# Substitutions in a minibinder against a GIY-YIG nuclease family protein

The target is a GIY-YIG nuclease family protein, possibly a single domain of it. Its site consists of a β-strand and the helices and loops beside it.

Target sequence: MVYYVYILQCSDNSLYTGITTDLKRRISEHNHSEKGAKYTKIRRPVRLVYNEEHTDRSSASKREYEIKKLSRSEKLKIIKRRVDEI

Starting minibinder, 86 residues: NEEEAERLILKTVSYILEPKGTYVTRFIVKSLEAAYDPLVRRVMRRKAREYLELSIGEKVPNLPIEFKVKKIKNGATVLAKIRLPQ

This is the structural model for those sequences.
Amino acid sequence: MVYYVYILQCSDNSLYTGITTDLKRRISEHNHSEKGAKYTKIRRPVRLVYNEEHTDRSSASKREYEIKKLSRSEKLKIIKRRVDEI
Amino acid sequence: NEEEAERLILKTVSYILEPKGTYVTRFIVKSLEAAYDPLVRRVMRRKAREYLELSIGEKVPNLPIEFKVKKIKNGATVLAKIRLPQ
Repeated sequence: MVYYVYILQCSDNSLYTGITTDLKRRISEHNHSEKGAKYTKIRRPVRLVYNEEHTDRSSASKREYEIKKLSRSEKLKIIKRRVDEI
Repeated sequence: NEEEAERLILKTVSYILEPKGTYVTRFIVKSLEAAYDPLVRRVMRRKAREYLELSIGEKVPNLPIEFKVKKIKNGATVLAKIRLPQ
């Protein structure tokens, strides 16, 4: 089973970090459903700008917590990579 | 089979490269041989296109995918790069 740690860019250019087992369903919920997060409901539309696959919930949860503690500038470094940063 | 091929993919991360217009999914695979395995490549193409389509909110089944492979000490990195038309 795959757990996704993801970052959404919201309409106000803020960043939202979440975890899910179904990216397509969760992004649809964020954009169209009452099951979306309060934060993203008032900042629609949102789009996927980063995702990271994990094979277990524990590693995904630790990573989500890590990312949530980062500043906006630090999150942007994760999302935007330059070609030569391989 | 694809399930066995997918187990050769150890890490998957997707993000946007600068300058804009290129979407990247980066894989860590178990070996250089795995990086060129046709079944592994099919899985990587499917994931790369799926994540791009989730990010942009539309299907792009015919955009070509460019692979870049680099050997590392414990496997290989594979970049699946998709350029969006202007």

At the start, the binder's first strand pairs with the target strand through backbone hydrogen bonds, binder Thr12 to target Glu53 and binder Ser14 to target Asn51. The binder's third helix lies against target Leu23, Lys24 and Leu48.

All structures and changes in binding here come from computational prediction, not from laboratory measurement. Each mutant is built from and compared with the parent, meaning the best design so far.

## The first strand, third helix and adjoining loop

The first mutant changes binder Val13 to Arg and Ser55 to Gln. Val13 rests on target Tyr50 and Glu52, while Ser55 hydrogen-bonds to target Arg47 and the Leu48 backbone. With these substitutions, the binder is predicted to hold the target about as firmly, and the parent stays. Arg13 gains a salt bridge to target Glu52 but sits near the like charges of target Arg63 and Arg81, and Gln55 loses the serine's hydrogen bonds. Gains and losses may cancel.

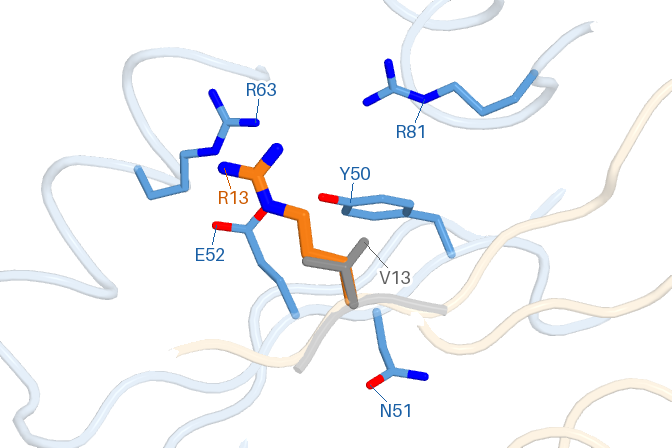
Binder Val13 to Arg, with the old side chain gray, the new one orange, and target residues including Tyr50, Glu52, Arg63 and Arg81 blue. Only one of the repeated predictions is pictured each time, with dashes for its possible hydrogen bonds; the discussion ignores those that don't recur across predictions.

Next, binder Ile28 goes to Val in the second strand and Gly57 to Leu in the loop after the third helix. Neither old residue has a steady target contact. In the prediction, the pair appears to boost binding greatly, and this mutant becomes the parent. Leu57 lies against target Arg47, and binder Leu54 gains packing and a backbone hydrogen bond with target Leu48. Val28 has no steady contact, so a better seated loop is a plausible explanation, though the substitutions are not tested separately.

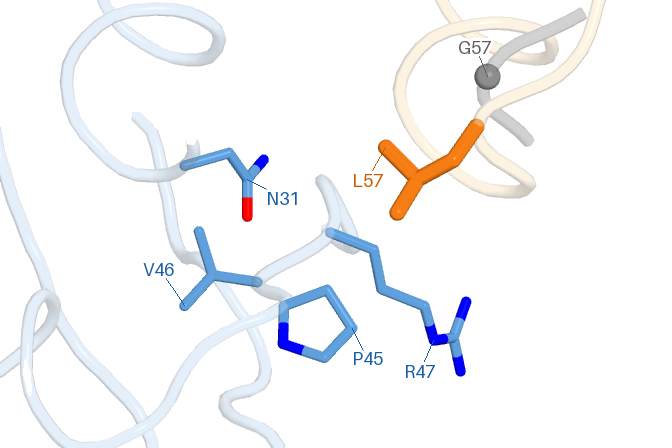
Binder Gly57 to Leu, beside target Asn31, Pro45, Val46 and Arg47.

Binder Thr12 to Ser comes with Ser55 to Thr. Thr12 pairs with and leans on target Glu53; Ser55 engages target Arg47 and Leu48. Looking at this exchange, the computed binding verdict is strongly unfavorable. Ser12 loses the pairing and only grazes target Asn51, while Thr55 keeps just the bond to the target Leu48 backbone. Removing a methyl group at one site and adding one at the other may disturb the fit at both ends of the target strand.

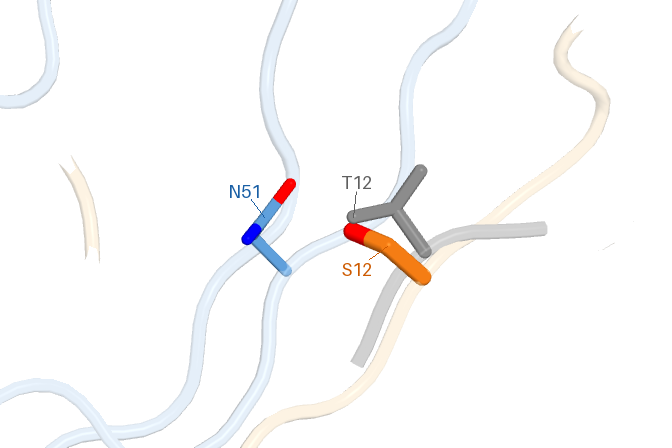
Binder Thr12 to Ser near target Asn51, with the parent laid onto the mutant's pose.

Binder Leu17 to Asp replaces a first-strand side chain that touches target Arg81, Arg82 and Val83. With aspartate here, the binder is predicted to hold the target more firmly, and the substitution is carried forward. Asp17 forms a salt bridge with target Arg82. Binder Ile16 switches its backbone hydrogen bond from target Ile79 to Val49, and binder Glu18 pairs with target Arg47. An acid probably suits this basic patch, and the longer strand pairing may also help.

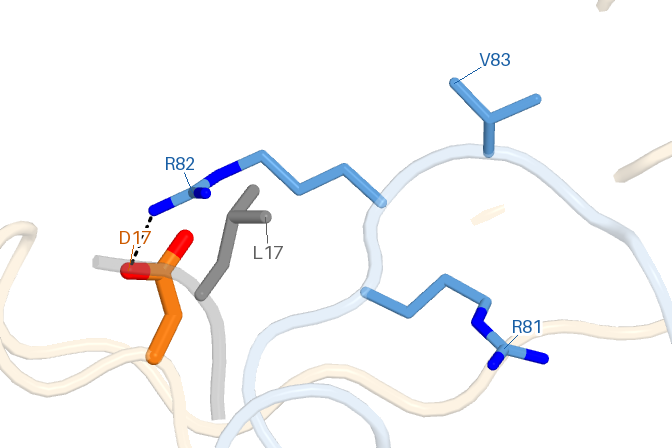
Binder Leu17 to Asp, beside target Arg81, Arg82 and Val83.

## The binder's sheet and the helix face

In the binder's second strand, Tyr23 goes to Gly and Arg26 to Asn. Tyr23 brushes target Leu48, Val49 and Tyr50, and Arg26 forms a salt bridge with target Asp84. As modelled, the pair appears to compromise binding severely. No reliable complex emerges, so new contacts cannot be read. Losing the charge pair could matter, as could placing flexible glycine in a strand.

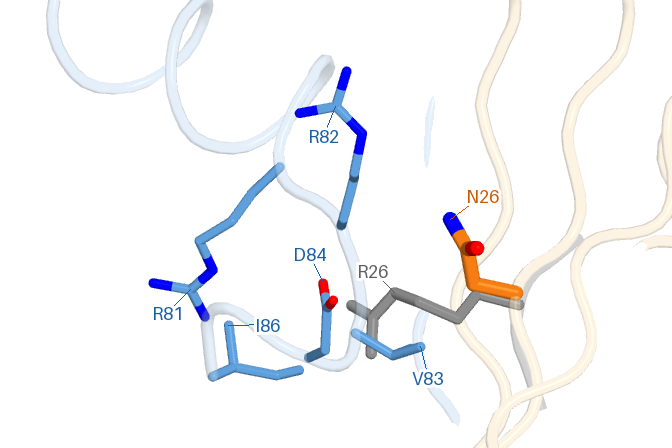
Binder Arg26 to Asn, with target Arg81, Arg82, Val83, Asp84 and Ile86.

Binder Lys20 to Thr is combined with Leu54 to Phe. Lys20, in a loop, has no lasting target contact, whereas Leu54 nestles among target Leu23, Lys24, Ile27 and Leu48. For this pair, the predicted verdict is strongly unfavorable. Phe54 keeps the same partners and Thr20 gains none, so the contacts do not explain the result. The ring may fit less well than leucine.

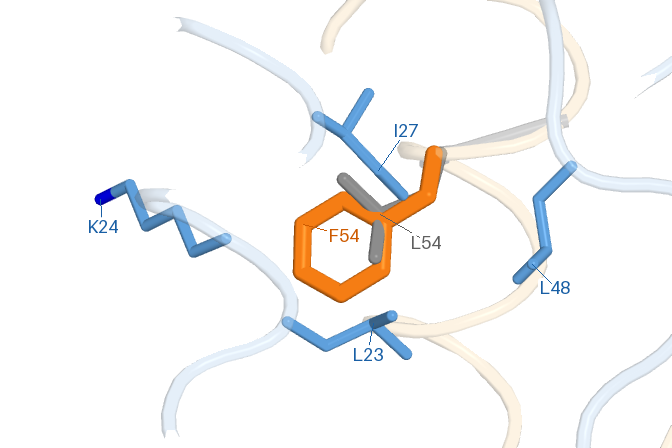
Binder Leu54 to Phe, among target Leu23, Lys24, Ile27 and Leu48.

Binder Ile16 to Ala shortens a residue that both packs against target Val49 and pairs with its backbone. With alanine here, the binder is expected to hold the target far less firmly. The pose shifts, Ala16 makes only glancing contacts, and binder Tyr51 loses its packing against target Tyr4, Leu23 and Asn51. The branched, strand-favoring isoleucine probably helps to position the wider interface.

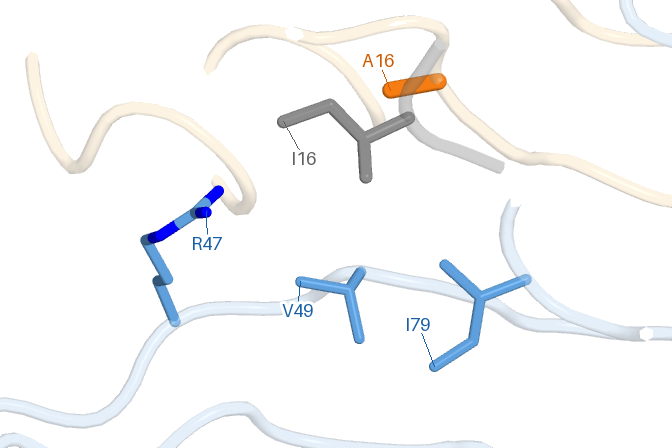
Binder Ile16 to Ala, with target Arg47, Val49 and Ile79.

Binder Thr25 and Ser55 both go to Ala. Thr25, in the second strand, has no steady target partner; Ser55 hydrogen-bonds to target Arg47 and Leu48. By computation, the pair appears to compromise binding greatly. Ala55 hardly reaches those residues, Ala25 gains no partner, and binder Ile16 loses its hold on target Val49. Either the missing hydroxyl at position 55 or a less stable binder sheet could be responsible.

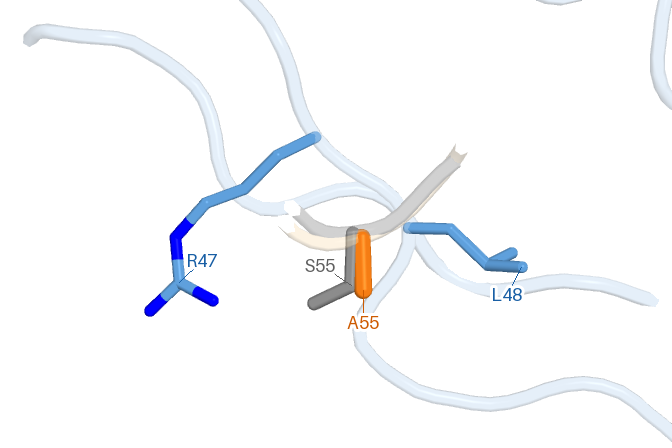
Binder Ser55 to Ala, beside target Arg47 and Leu48.

Binder Ser55 to Ala is now paired with Leu52 to Ala, at a third-helix position without steady target contact. Looking at this combination, the predicted verdict is favorable, and it becomes the parent. Ala55 again only skims target Arg47 and Leu48, and Ala52 has no steady contact, but binder Tyr23 settles onto target Leu48 and Val49. The serine's hydrogen bonds therefore seem dispensable here, which points to Thr25 to Ala, alone or in combination, in the previous loss. Helix-favoring alanines may let the binder seat differently.

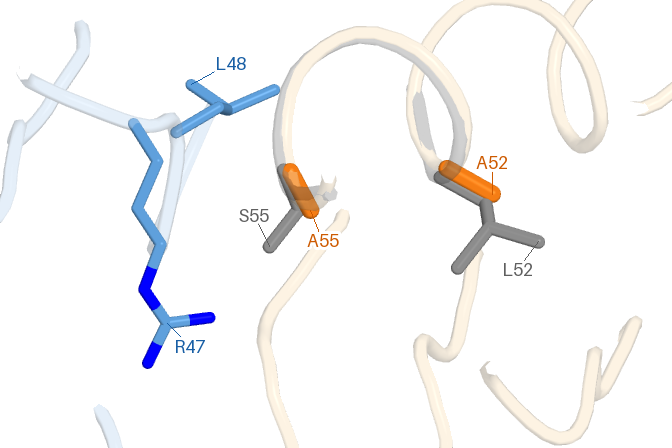
Binder Ser55 to Ala and Leu52 to Ala, with target Arg47 and Leu48.

## The flanks of the paired strands

Binder Arg26 to Leu comes with Leu57 to Gln. In this parent, Arg26 forms a salt bridge with target Glu85, and Leu57 rests on target Arg47. With both substitutions, the binder is predicted to hold the target less firmly. Leu26 meets target Val83 and Ile86, and Gln57 hydrogen-bonds to target Asn31. These contacts apparently do not repay the loss of the old ones and of the backbone bond between binder Leu54 and target Leu48.

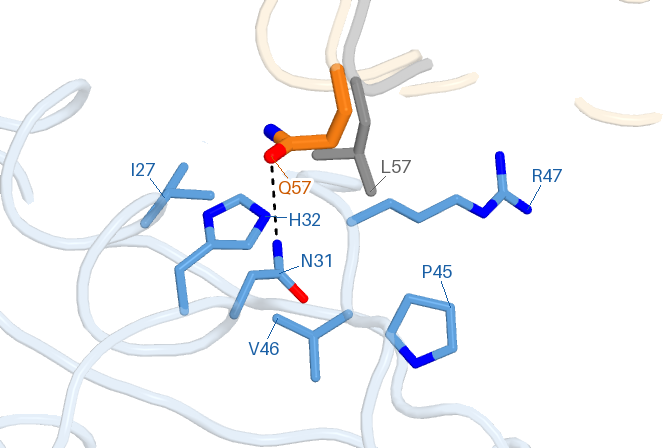
Binder Leu57 to Gln, with target residues including Ile27, Asn31 and Arg47.

Binder Thr12 to Val is combined with Leu54 to Phe. Thr12 pairs with target Glu53, and Leu54 sits against target Leu23, Lys24, Ile27 and Leu48. In the model, the pair appears to weaken binding greatly. The binder has no dependable placement, leaving no contacts to interpret. Both Phe54 mutants fare badly, which is consistent with crowding, although each carries another substitution.

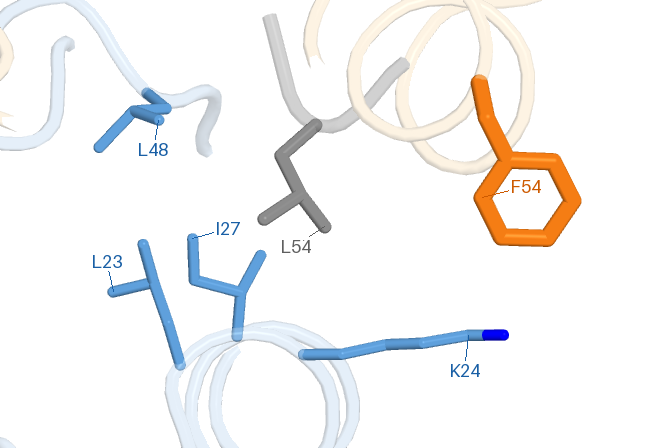
Binder Leu54 to Phe, laid onto the parent's pose by target Leu23, Lys24, Ile27 and Leu48.

Binder Val13 goes to Leu and Asp17 to Ala. Val13 now touches target Glu52 and Arg82, while Asp17 lies against target Val83 without its earlier salt bridge. Here the computed verdict on binding is strongly unfavorable. The complex is too uncertain to describe. Leucine favors strands less than valine does, and alanine removes a negative charge near target arginines; either might contribute.

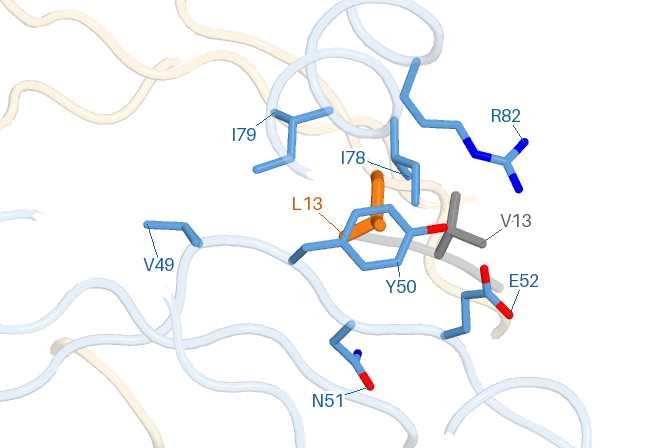
Binder Val13 to Leu, laid onto the parent's pose near target Tyr50, Glu52 and Arg82.

Binder Tyr15 and Ala55 both go to Trp. Tyr15 lies on target Arg82 and Val83 and hydrogen-bonds to the Arg82 backbone; Ala55 lightly touches target Arg47 and Leu48. With the tryptophans, the binder is predicted to hold the target far less firmly. No trustworthy arrangement is found. The bulky rings may lack room at one or both sites.

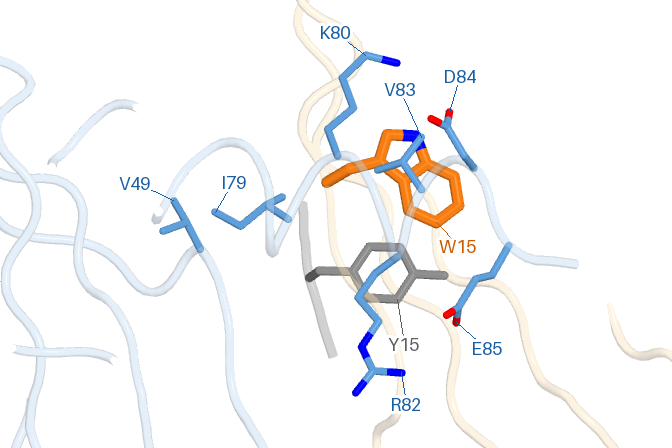
Binder Tyr15 to Trp, laid onto the parent's pose near target Ile79, Arg82 and Val83.

At the same binder positions, Tyr15 to Phe removes the hydroxyl from the ring on target Arg82, and Ala55 to Glu places an acid by target Arg47. As computed, this pair appears to compromise binding severely. The binder adopts a different pose, in which neither new residue has a steady contact. The tyrosine's hydrogen bond may matter, but both Tyr15 mutants also enlarge position 55, so the causes remain entangled.

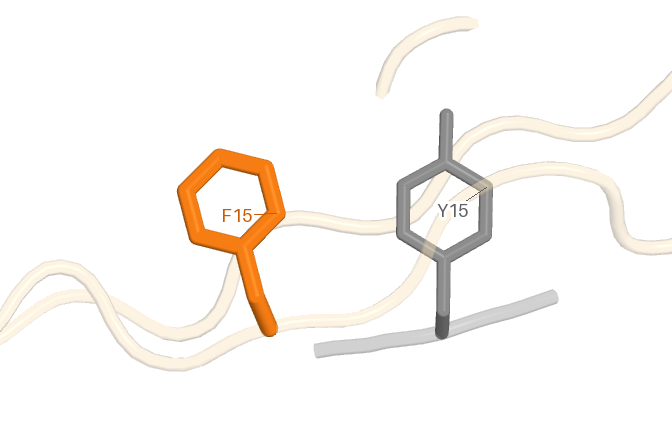
Binder Tyr15 to Phe, with the parent laid onto the mutant's pose.

## Around target Leu48 and Val49

Binder Tyr23 to Asn comes with Lys70 to Leu. Tyr23 covers target Leu48 and Val49, while Lys70, in the third strand, just reaches target Ile86. Looking at these substitutions, the predicted verdict is strongly unfavorable. The binder cannot be placed with confidence. Loss of the aromatic cover is a plausible cause, though an effect of Leu70 cannot be excluded.

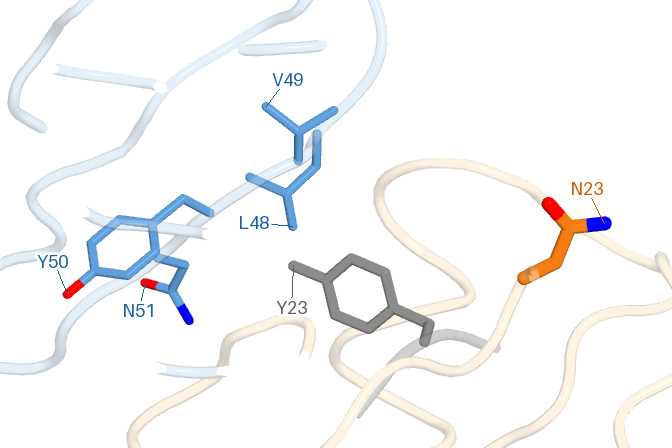
Binder Tyr23 to Asn, laid onto the parent's pose by target Leu48, Val49, Tyr50 and Asn51.

Binder Ser14 to Ile changes a residue whose backbone pairs with target Asn51. With isoleucine, the modelled binder holds the target far less firmly. Ile14 keeps that bond and adds packing against target Leu48, Tyr50 and Asn51. However, binder Ile16 loses its backbone bond to target Val49, and binder Tyr23 leaves target Leu48. The added bulk probably displaces neighbors whose contacts are worth more than its own.

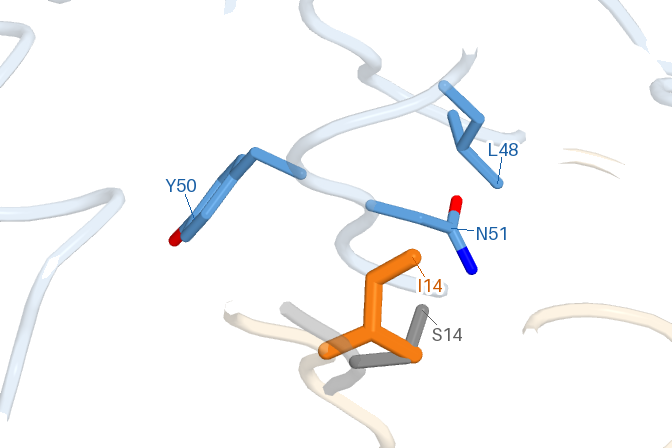
Binder Ser14 to Ile, beside target Leu48, Tyr50 and Asn51.

Binder Ile16 goes to Asp and Ala55 back to Ser. Ile16 holds target Val49 by backbone bonding and packing, and Ala55 grazes target Arg47 and Leu48. In the prediction, the pair appears to weaken binding greatly. Asp16 trades target Val49 for a salt bridge with target Arg47, which binder Glu18 loses. Ser55 regains its hydrogen bonds, but binder Tyr23 loses its packing. As with alanine at position 16, giving up the nonpolar anchor is a likely cost.

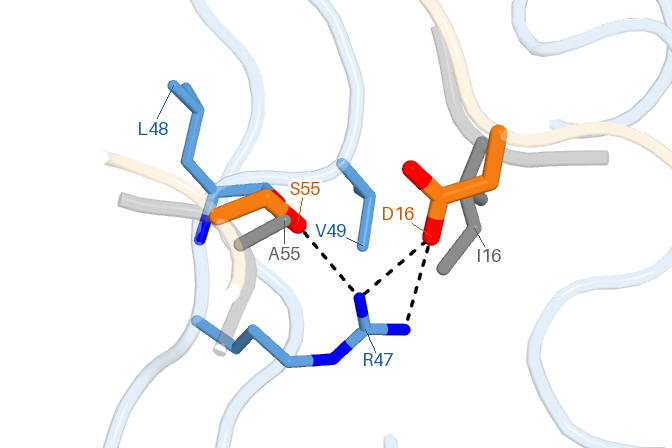
Binder Ile16 to Asp and Ala55 to Ser, with target Arg47, Leu48 and Val49.

Binder Tyr23 to Gln, on its own, replaces the ring lying on target Leu48 and Val49. For this substitution, the computed verdict is unfavorable. Gln23 makes no steady contact, and binder Tyr15 shifts its packing from target Arg82 to Arg81. A flexible polar side chain probably covers this nonpolar patch poorly, in line with the glycine and asparagine mutants.

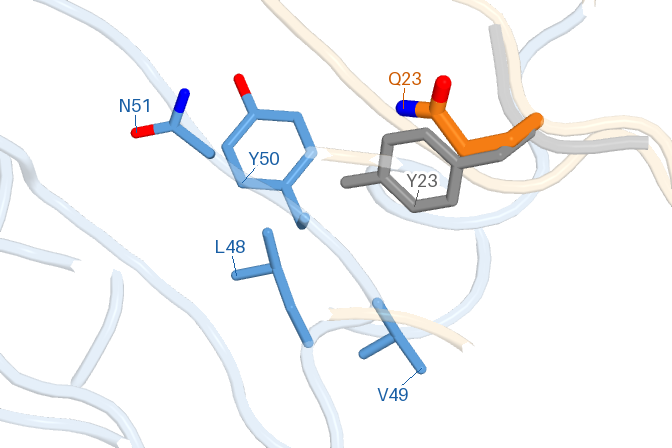
Binder Tyr23 to Gln, with target Leu48, Val49, Tyr50 and Asn51.

## The whole interface

The best design is the mutant that introduces Leu52 to Ala and Ser55 to Ala, and it also carries Leu17 to Asp, Ile28 to Val and Gly57 to Leu. It is predicted to bind far better than the starting design, with a confidently modelled interface.

Final sequence: NEEEAERLILKTVSYIDEPKGTYVTRFVVKSLEAAYDPLVRRVMRRKAREYAELAILEKVPNLPIEFKVKKIKNGATVLAKIRLPQ

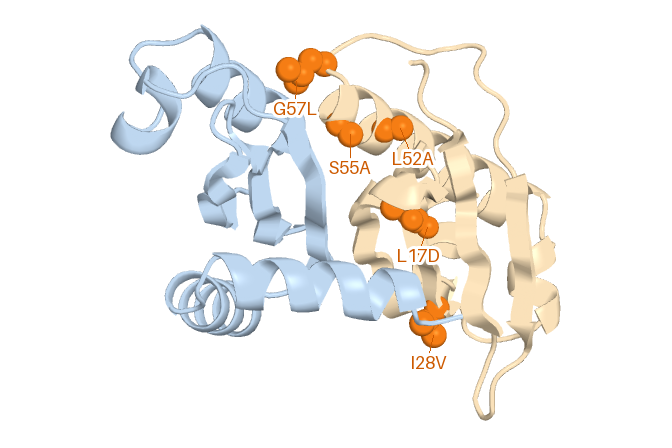
The final complex, with the target pale blue, the binder pale orange, and side chains that differ from the start as orange spheres.

The predictions favor a binder strand that pairs with target Glu53, Asn51 and Val49 through binder Thr12, Ser14 and Ile16. Single substitutions give the clearest preferences: a small side chain at binder position 14, a branched nonpolar one at 16, aspartate over leucine at 17, and an aromatic ring at 23 over target Leu48 and Val49.

Paired substitutions suggest, less certainly, keeping binder Thr12 and Tyr15, leucine at 54 against the target helix, a small residue at 55, and leucine at 57 against target Arg47. Binder Tyr51 adds packing and a hydrogen bond, while binder Glu18, Arg26 and Lys47 form salt bridges with target Arg47, Glu85 and Glu53, respectively.

The predictions disfavor bulk at binder position 14, and probably at 54 and 55, along with small or polar replacements at 16 and 23. Above all, they favor preserving the strand pairing and the packing beside it over adding contacts that disturb them.